# Mutating a nanobody against a Microvirus nonstructural protein

The target is a nonstructural protein from Microvirus, or possibly one domain of it.

Target sequence: MKCGVFSIYDSAAGVFTAPTIDVTDVSAKRSFSQAVNNAGSVMGFKPSDFSLYRVGFFDVENGSIEPCVPPVQIVSADRCMKVVIDDEV

Starting nanobody, numbered sequentially along the chain: QVQLVETGGGSVQAGDSLTLSCAASERDLSNYVIGWYRQVPGKEREPVAALYINDGYTNYADSVEGRFTISRDNAKNTMYLRMSSLKPEDTAVYYCAANNYLLLLTGPVYWGQGTQVTVSS

This is the structural model for those sequences.
Amino acid sequence: MKCGVFSIYDSAAGVFTAPTIDVTDVSAKRSFSQAVNNAGSVMGFKPSDFSLYRVGFFDVENGSIEPCVPPVQIVSADRCMKVVIDDEV
Amino acid sequence: QVQLVETGGGSVQAGDSLTLSCAASERDLSNYVIGWYRQVPGKEREPVAALYINDGYTNYADSVEGRFTISRDNAKNTMYLRMSSLKPEDTAVYYCAANNYLLLLTGPVYWGQGTQVTVSS
């Protein structure tokens, strides 16, 4: 079984964050959305600077790592921000 | 584990300047972004300014751009928010926060206790 290896690219700092493993791109995207919307997340300052990437695969049966070249962009943080709906009061 | 303590809050008049301090317990913050947030009663905390410790990159909320400056004193392990041209709408409790930017997906946010800033017209 191959899991995805995911990282956040910060285009302002020019770095990828420490990678994490997730079973699917959908599950990783959900975790990313939660992190983006967490109070105090630096990603909330300028969400367009941050994107979730799959940088590789990890095989849980033999420990092999296969890179994605280039890394595959999954979603930008600005697409994950909660929508604030104003009431018409 | 990062402990943060804010100081420097107080009451000032519109147009005045005020500097907030955030002292951190952790000596090595090289992988951290230090941010200032503010909260008006009844509203959620909103971002104000951020400083990337590694390279000194800064980011500001649009509402404070050009008026506020975030900076750092490495010798004292202290981050500053210099607030100029203060307006009554800047009245809030100001919090500093620390993120490890290598762990944005899984890492915790560390918060200080907050310091009150009041700007009278």

All structures and outcomes here are computed rather than measured, so real binding may differ.

## D55G and L102D

The starting nanobody is our baseline, and it has no reliable pose from which to read contacts. This mutant removes a negative charge from its CDR2 loop and adds one to CDR3. How does predicted binding respond?

Result: It is essentially unchanged. The pose remains uncertain, and the baseline stays.

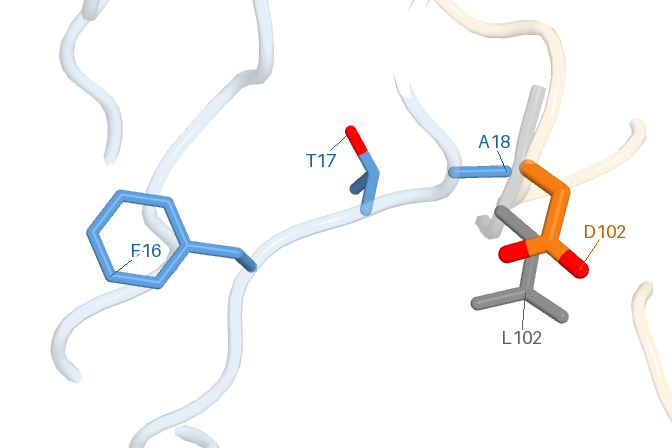
L102D with target Phe16, Thr17 and Ala18; close-ups show the old side chain in gray, the new in orange and the target in blue. Here and below, any dashes link polar atoms that lie close in one sampled model; a bond that most other predictions lack is treated as absent in the text.

## Y52I and D55N

In the binder's CDR2, aromatic Tyr52 becomes isoleucine and Asp55 becomes neutral asparagine. Is that bad news for binding?

Result: No, the prediction is neither good nor bad. No clear pose emerges, and neither mutation is kept.

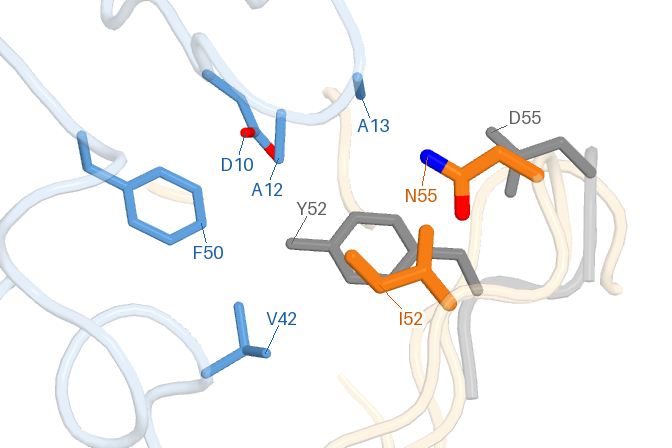
Y52I and D55N with target Asp10, Val42 and Phe50.

## L105F and V109Y

Two aliphatic CDR3 residues, Leu105 and Val109, become larger aromatics. Better, worse or a tie?

Result: A predicted tie. The added rings do not settle the binder on the target, so the baseline stands.

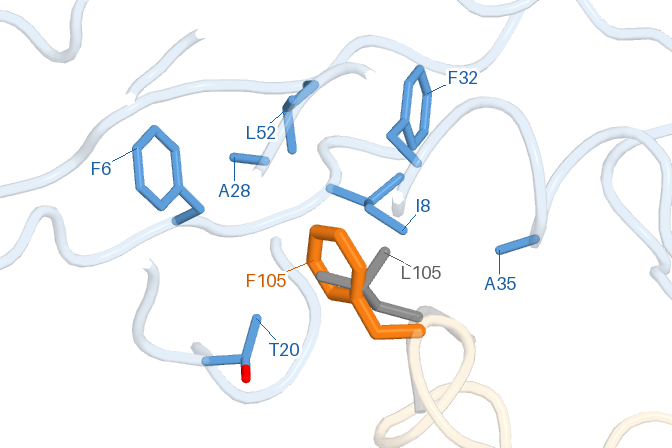
L105F with target Ile8, Thr20 and Phe32.

## Y57W and L104Y

Tyr57 in CDR2 grows to tryptophan, and Leu104 in CDR3 to tyrosine. Would ordering this mutant cost us binding?

Result: Yes, predicted binding suffers, and both mutations are dropped. Without a dependable pose, contacts cannot tell us why.

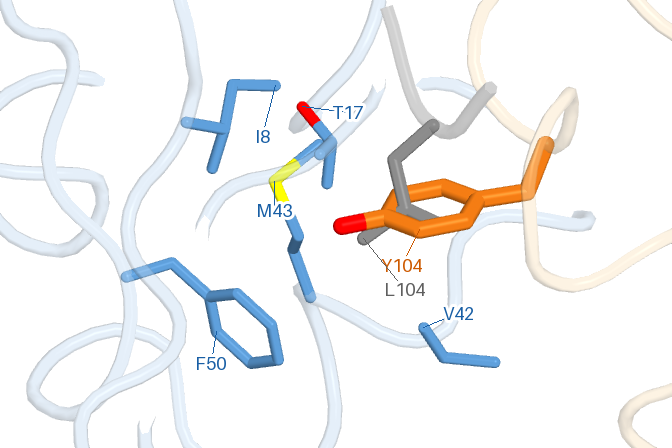
L104Y with target Thr17, Val42, Met43 and Phe50.

## L102H and V109I

Within CDR3, Leu102 becomes the more polar histidine and Val109 gains a carbon. What is the effect on binding?

Result: Computed binding stays about level. The placement is still unresolved, and the baseline is unchanged.

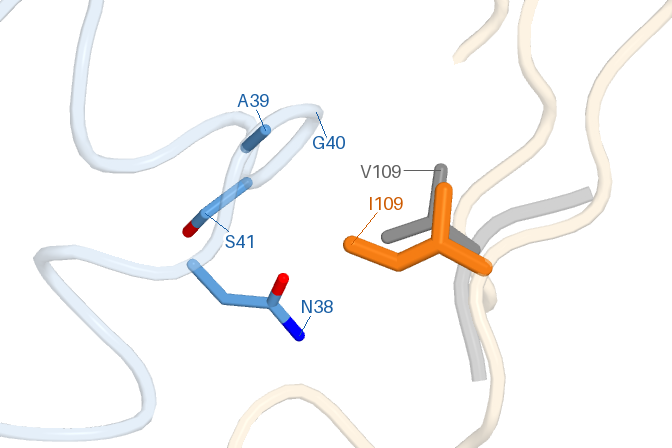
V109I with target Asn38, Ala39, Gly40 and Ser41.

## Y57W and L104V

Binder Tyr57 again becomes tryptophan, while Leu104 now shrinks to valine. Does this spell trouble?

Result: Yes, binding is predicted to weaken, and the mutant is set aside with no clear pose. Both Y57W mutants also alter Leu104, so either position could be responsible.

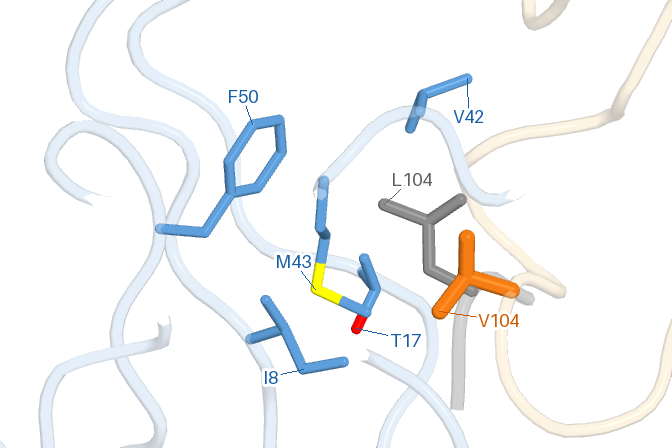
L104V with target Thr17, Val42, Met43 and Phe50.

## Y52R and L104S

Binder Tyr52 becomes a charged arginine, and Leu104 a small, polar serine. Is this a win, a loss or a draw?

Result: A predicted loss, again without a trustworthy pose, so the baseline holds. Every setback so far replaces Leu104, which hints that leucine suits this position, though no mutant tests it alone.

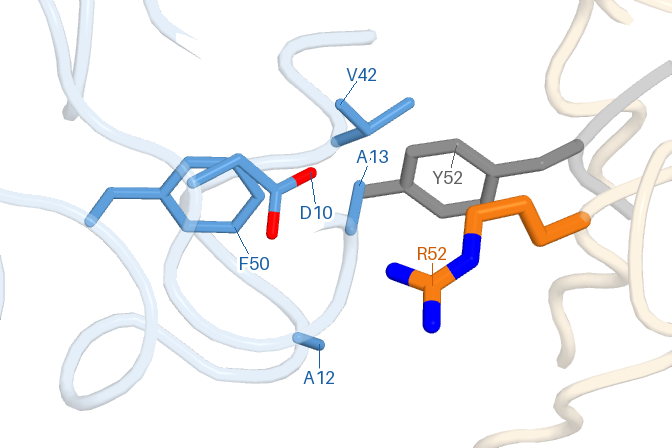
Y52R with target Asp10, Val42 and Phe50.

## L103S and L105M

In CDR3, Leu103 becomes serine and Leu105 becomes methionine, still hydrophobic but more flexible. Does the pair hurt binding?

Result: No, it is modelled as essentially neutral. The pose stays ambiguous, and we keep the starting design.

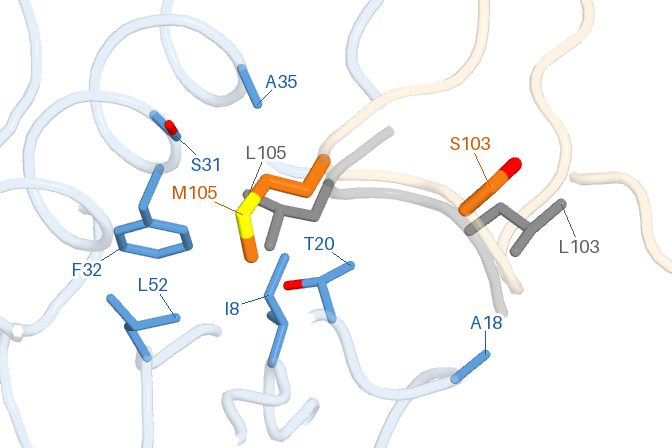
L105M and L103S with target Ile8, Ala18, Thr20 and Phe32.

## Y57R and N99D

Tyr57 in CDR2 becomes a positive arginine, and Asn99 in CDR3 a negative aspartate. Neither old residue has assignable contacts. How would you characterise the outcome?

Result: Predicted binding improves, and this becomes the baseline. A defined pose appears, with binder Arg57 forming a salt bridge to target Asp10 and binder Asp99 hydrogen bonding to the backbone of target Val42. These polar links plausibly fix the binder's orientation, but their contributions cannot be separated.

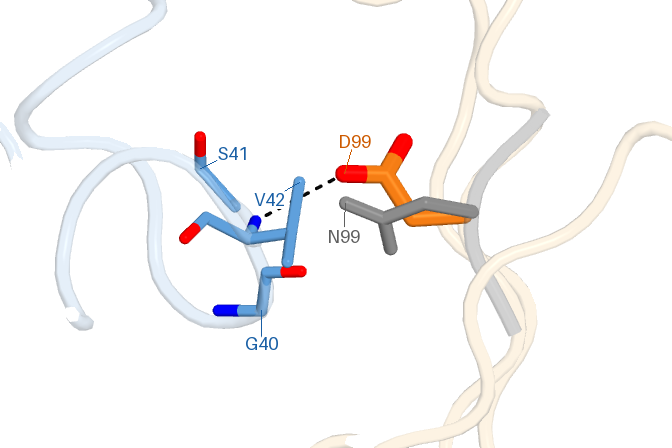
N99D with target Gly40, Ser41 and Val42.

## R57Y and D99G

Binder Arg57, the partner of target Asp10, reverts to tyrosine. Binder Asp99, bonded to target Val42's backbone, becomes glycine. Is this unwelcome news for binding?

Result: Yes, the prediction is far worse, and the baseline stays. The pose becomes uncertain again, probably because tyrosine cannot form the salt bridge and glycine has no side chain to offer.

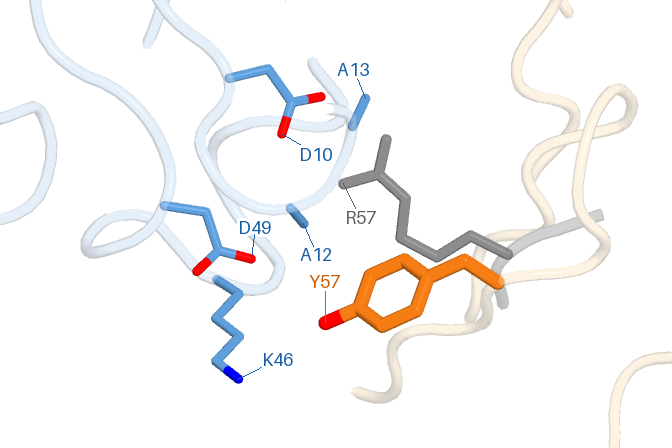
R57Y with target Asp10, Ala12 and Ala13.

## T106H and V109I

In CDR3, Thr106 rests against target Thr20 and Val109 against target Gly40. They become histidine and isoleucine, both larger. Would you call it better, worse or tied?

Result: Better in the prediction, and both mutations join the baseline. Binder His106 still meets target Thr20, while binder Ile109 reaches target Ser41 as well as Gly40. Fuller packing may explain the gain, though either mutation could supply it.

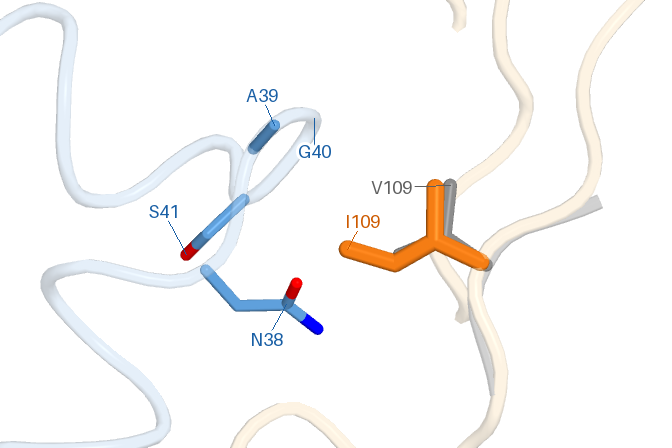
V109I with target Asn38, Ala39, Gly40 and Ser41.

## L105K and H106L

Binder Leu105, nestled among target Ile8, Thr20, Ser31 and Phe32, becomes lysine. Binder His106, against target Thr20, becomes leucine. Before this goes on an order sheet, does it harm binding?

Result: Yes, predicted binding suffers badly, and the mutant is discarded. Binder Lys105 hydrogen bonds to target Thr20 but loses the leucine's packing. Binder Leu106 still touches target Thr20, and binder Leu104 picks up target Ile8. The likeliest problem is a charge in a largely hydrophobic patch, where a hydrogen bond scarcely repays the cost of shedding water.

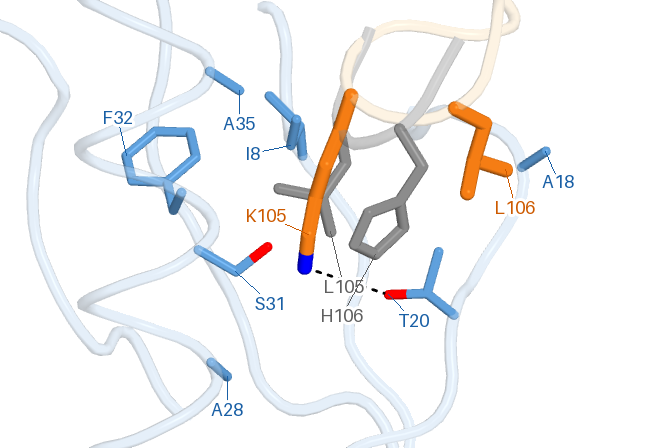
L105K and H106L with target Ile8, Thr20, Ser31 and Phe32.

## Y52N and R57Y

Binder Tyr52, which lies against target Val42, becomes asparagine. Binder Arg57, paired with target Asp10, becomes tyrosine. What happens to binding?

Result: It is predicted to be severely impaired, so the baseline remains. As in the earlier R57Y mutant, no reliable pose survives. That points to the salt bridge, although losing the ring at binder position 52 may add to the damage.

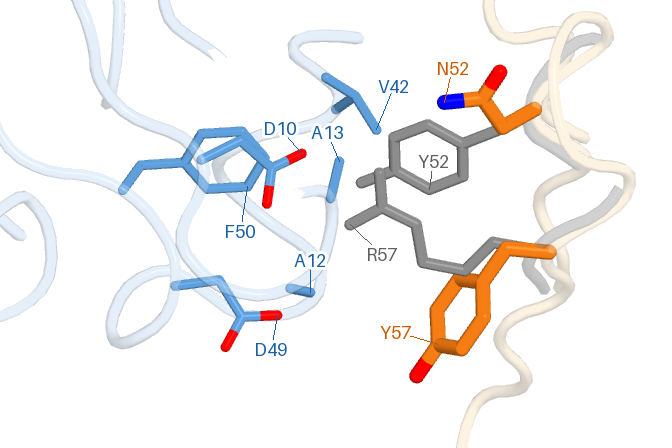
R57Y and Y52N with target Asp10, Val42 and Phe50.

## D99Q and P108K

In CDR3, Asp99 hydrogen bonds to the backbone of target Val42, while Pro108 has no lasting target contact. They become glutamine and lysine. Is that bad for the binder?

Result: No, predicted binding is far better, making this the new baseline. Binder Gln99 keeps the hydrogen bond, and Lys108 finds no steady partner. Binder Leu105 loses touch with target Thr20, as does binder Ile109 with target Ser41. These contacts do not explain the gain, though the pair's effect on loop shape or charge might.

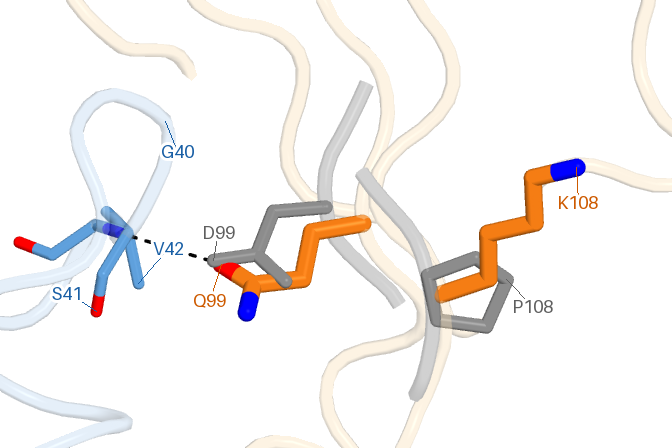
D99Q and P108K with target Gly40, Ser41 and Val42.

## A50G and L103M

Ala50 in CDR2 sits against target Phe45, and Leu103 in CDR3 only grazes target Ala18. They become glycine and methionine. Does the mutant come out ahead, behind or level?

Result: Far behind in predicted binding, and it is not kept. Binder Gly50 hardly reaches target Phe45, while binder Met103 grazes target Ala18 as before. Losing alanine's methyl group against the ring is the likelier cause, and glycine may loosen the backbone too, but L103M cannot be cleared.

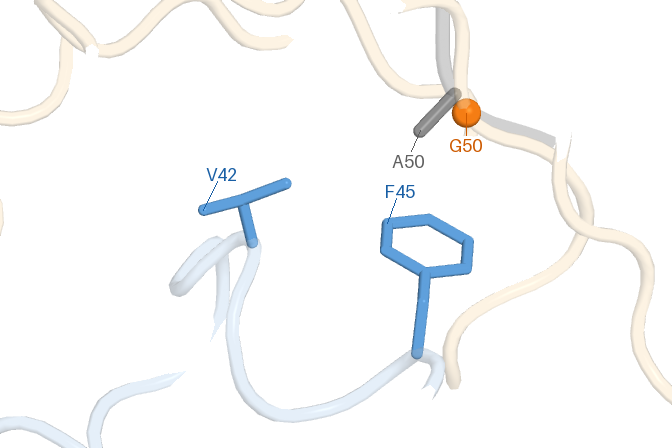
A50G with target Val42 and Phe45.

## Y52R, L104I and H106Y

Binder Tyr52 touches target Val42, binder Leu104 fits among target Thr17, Val42, Met43 and Phe50, and binder His106 meets target Thr20. Would swapping in arginine, isoleucine and tyrosine hurt binding?

Result: Yes, computed binding falls sharply, and the baseline stands. Binder Arg52 takes over the salt bridge with target Asp10, leaving binder Arg57 to hydrogen bond with target Ala12's backbone. Binder Ile104 trades target Phe50 for Ile8, while binder Tyr106 stays on target Thr20.

Elsewhere, binder Tyr101 and Leu105 lose contact with target Val15 and Ser31, respectively. The arginines may be competing for one aspartate, and isoleucine's branching may fit less well than leucine's. A new salt bridge need not be a net gain.

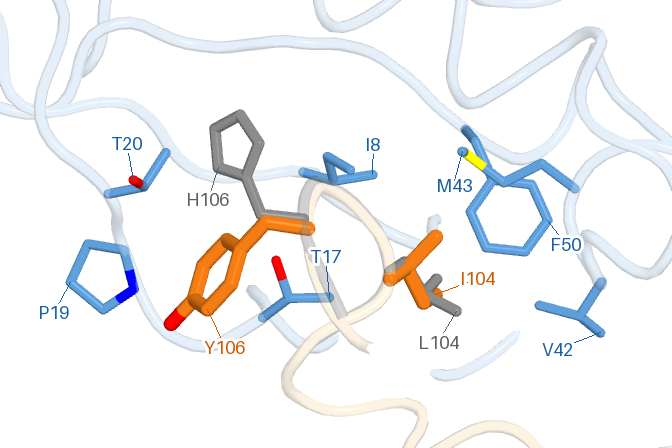
L104I and H106Y with target Ile8, Thr17, Thr20, Val42, Met43 and Phe50.

## R57W and Y101F

Binder Arg57 forms the salt bridge to target Asp10. Tyr101 in CDR3 hydrogen bonds to the same aspartate and leans on both it and target Val15. How does binding fare with tryptophan and phenylalanine in their places?

Result: It is predicted to be much weaker, and both mutations are rejected. Binder Trp57 lies against target Ala12, and binder Phe101 just brushes target Thr17. Binder Tyr52 now hydrogen bonds to target Asp10 and binder Leu105 regains target Thr20, but these apparently cannot replace the lost charge and hydroxyl group.

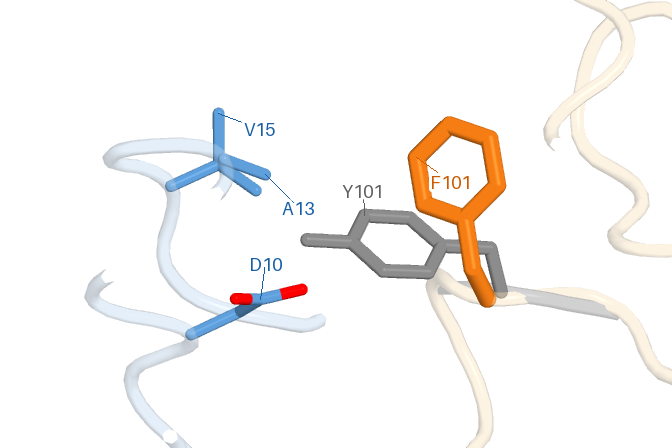
Y101F with target Asp10, Ala13 and Val15.

## I34V, I53S and G56R

Ile34 in CDR1 becomes valine, while Ile53 and Gly56 in CDR2 become serine and arginine. None of the old residues consistently touches the target. Better, worse or a tie?

Result: Better, by prediction, and all three are carried forward. The new residues make no steady target contact either. Binder Tyr52 gains target Phe50, while binder Gln99 loses its bond to target Val42 and binder Leu105 loses target Ser31. The benefit may be indirect, as the contacts offer no clear explanation.

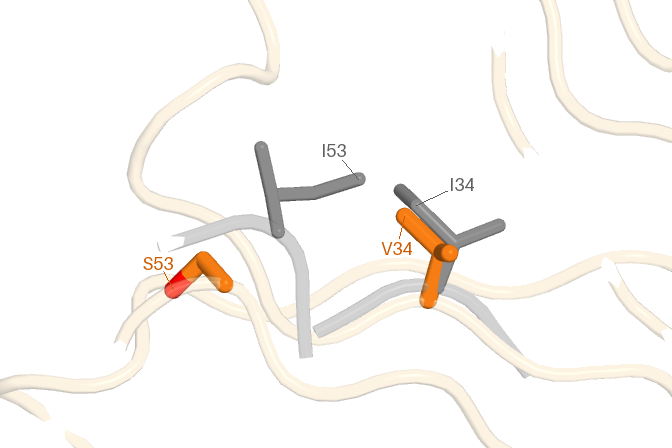
I34V and I53S, with no target residue near enough to be drawn.

## The resulting nanobody

That mutant is the best design overall, with far better predicted binding than the start and a confidently modelled interface. Relative to the starting nanobody, it carries I34V, I53S, G56R, Y57R, N99Q, T106H, P108K and V109I.

Final sequence: QVQLVETGGGSVQAGDSLTLSCAASERDLSNYVVGWYRQVPGKEREPVAALYSNDRRTNYADSVEGRFTISRDNAKNTMYLRMSSLKPEDTAVYYCAAQNYLLLLHGKIYWGQGTQVTVSS

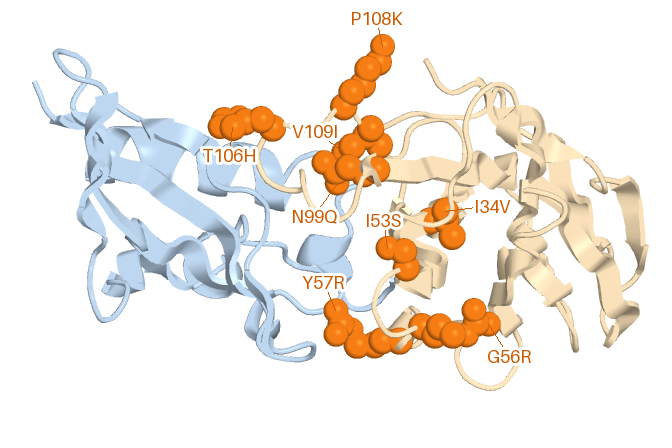
The whole final complex, with the target in pale blue, the binder in pale orange and side chains that differ from the start as orange spheres.

## What this target wants from a binder

The predictions favor charged and polar partners for target Asp10: arginine at binder position 57 for a salt bridge, and tyrosine at 101 for a hydrogen bond. Since mutations always come in groups here, such preferences for single positions are inferences.

They also favor well-fitted hydrophobic side chains. Binder Leu104 sits among target Thr17, Val42, Met43 and Phe50, and binder Leu105 against target Ile8 and Phe32. Binder Tyr52 covers target Val42 and Phe50, while binder Ala50 joins Tyr37, Pro47 and Asn59 around target Phe45.

Further along CDR3, the favored residues are His106 against target Thr20 and Ile109 against target Asn38 and Gly40. Binder Leu102 adds a backbone hydrogen bond with target Ala18. The binder's Gln99 and Lys108 are favored as a pair, and its Val34, Ser53 and Arg56 as a trio, despite lacking steady target contacts in the final model.

The predictions disfavor mutants that replace binder Arg57 with an aromatic, add a rival arginine at 52, remove Tyr101's hydroxyl, replace Leu104, put lysine at 105 or trim Ala50 to glycine.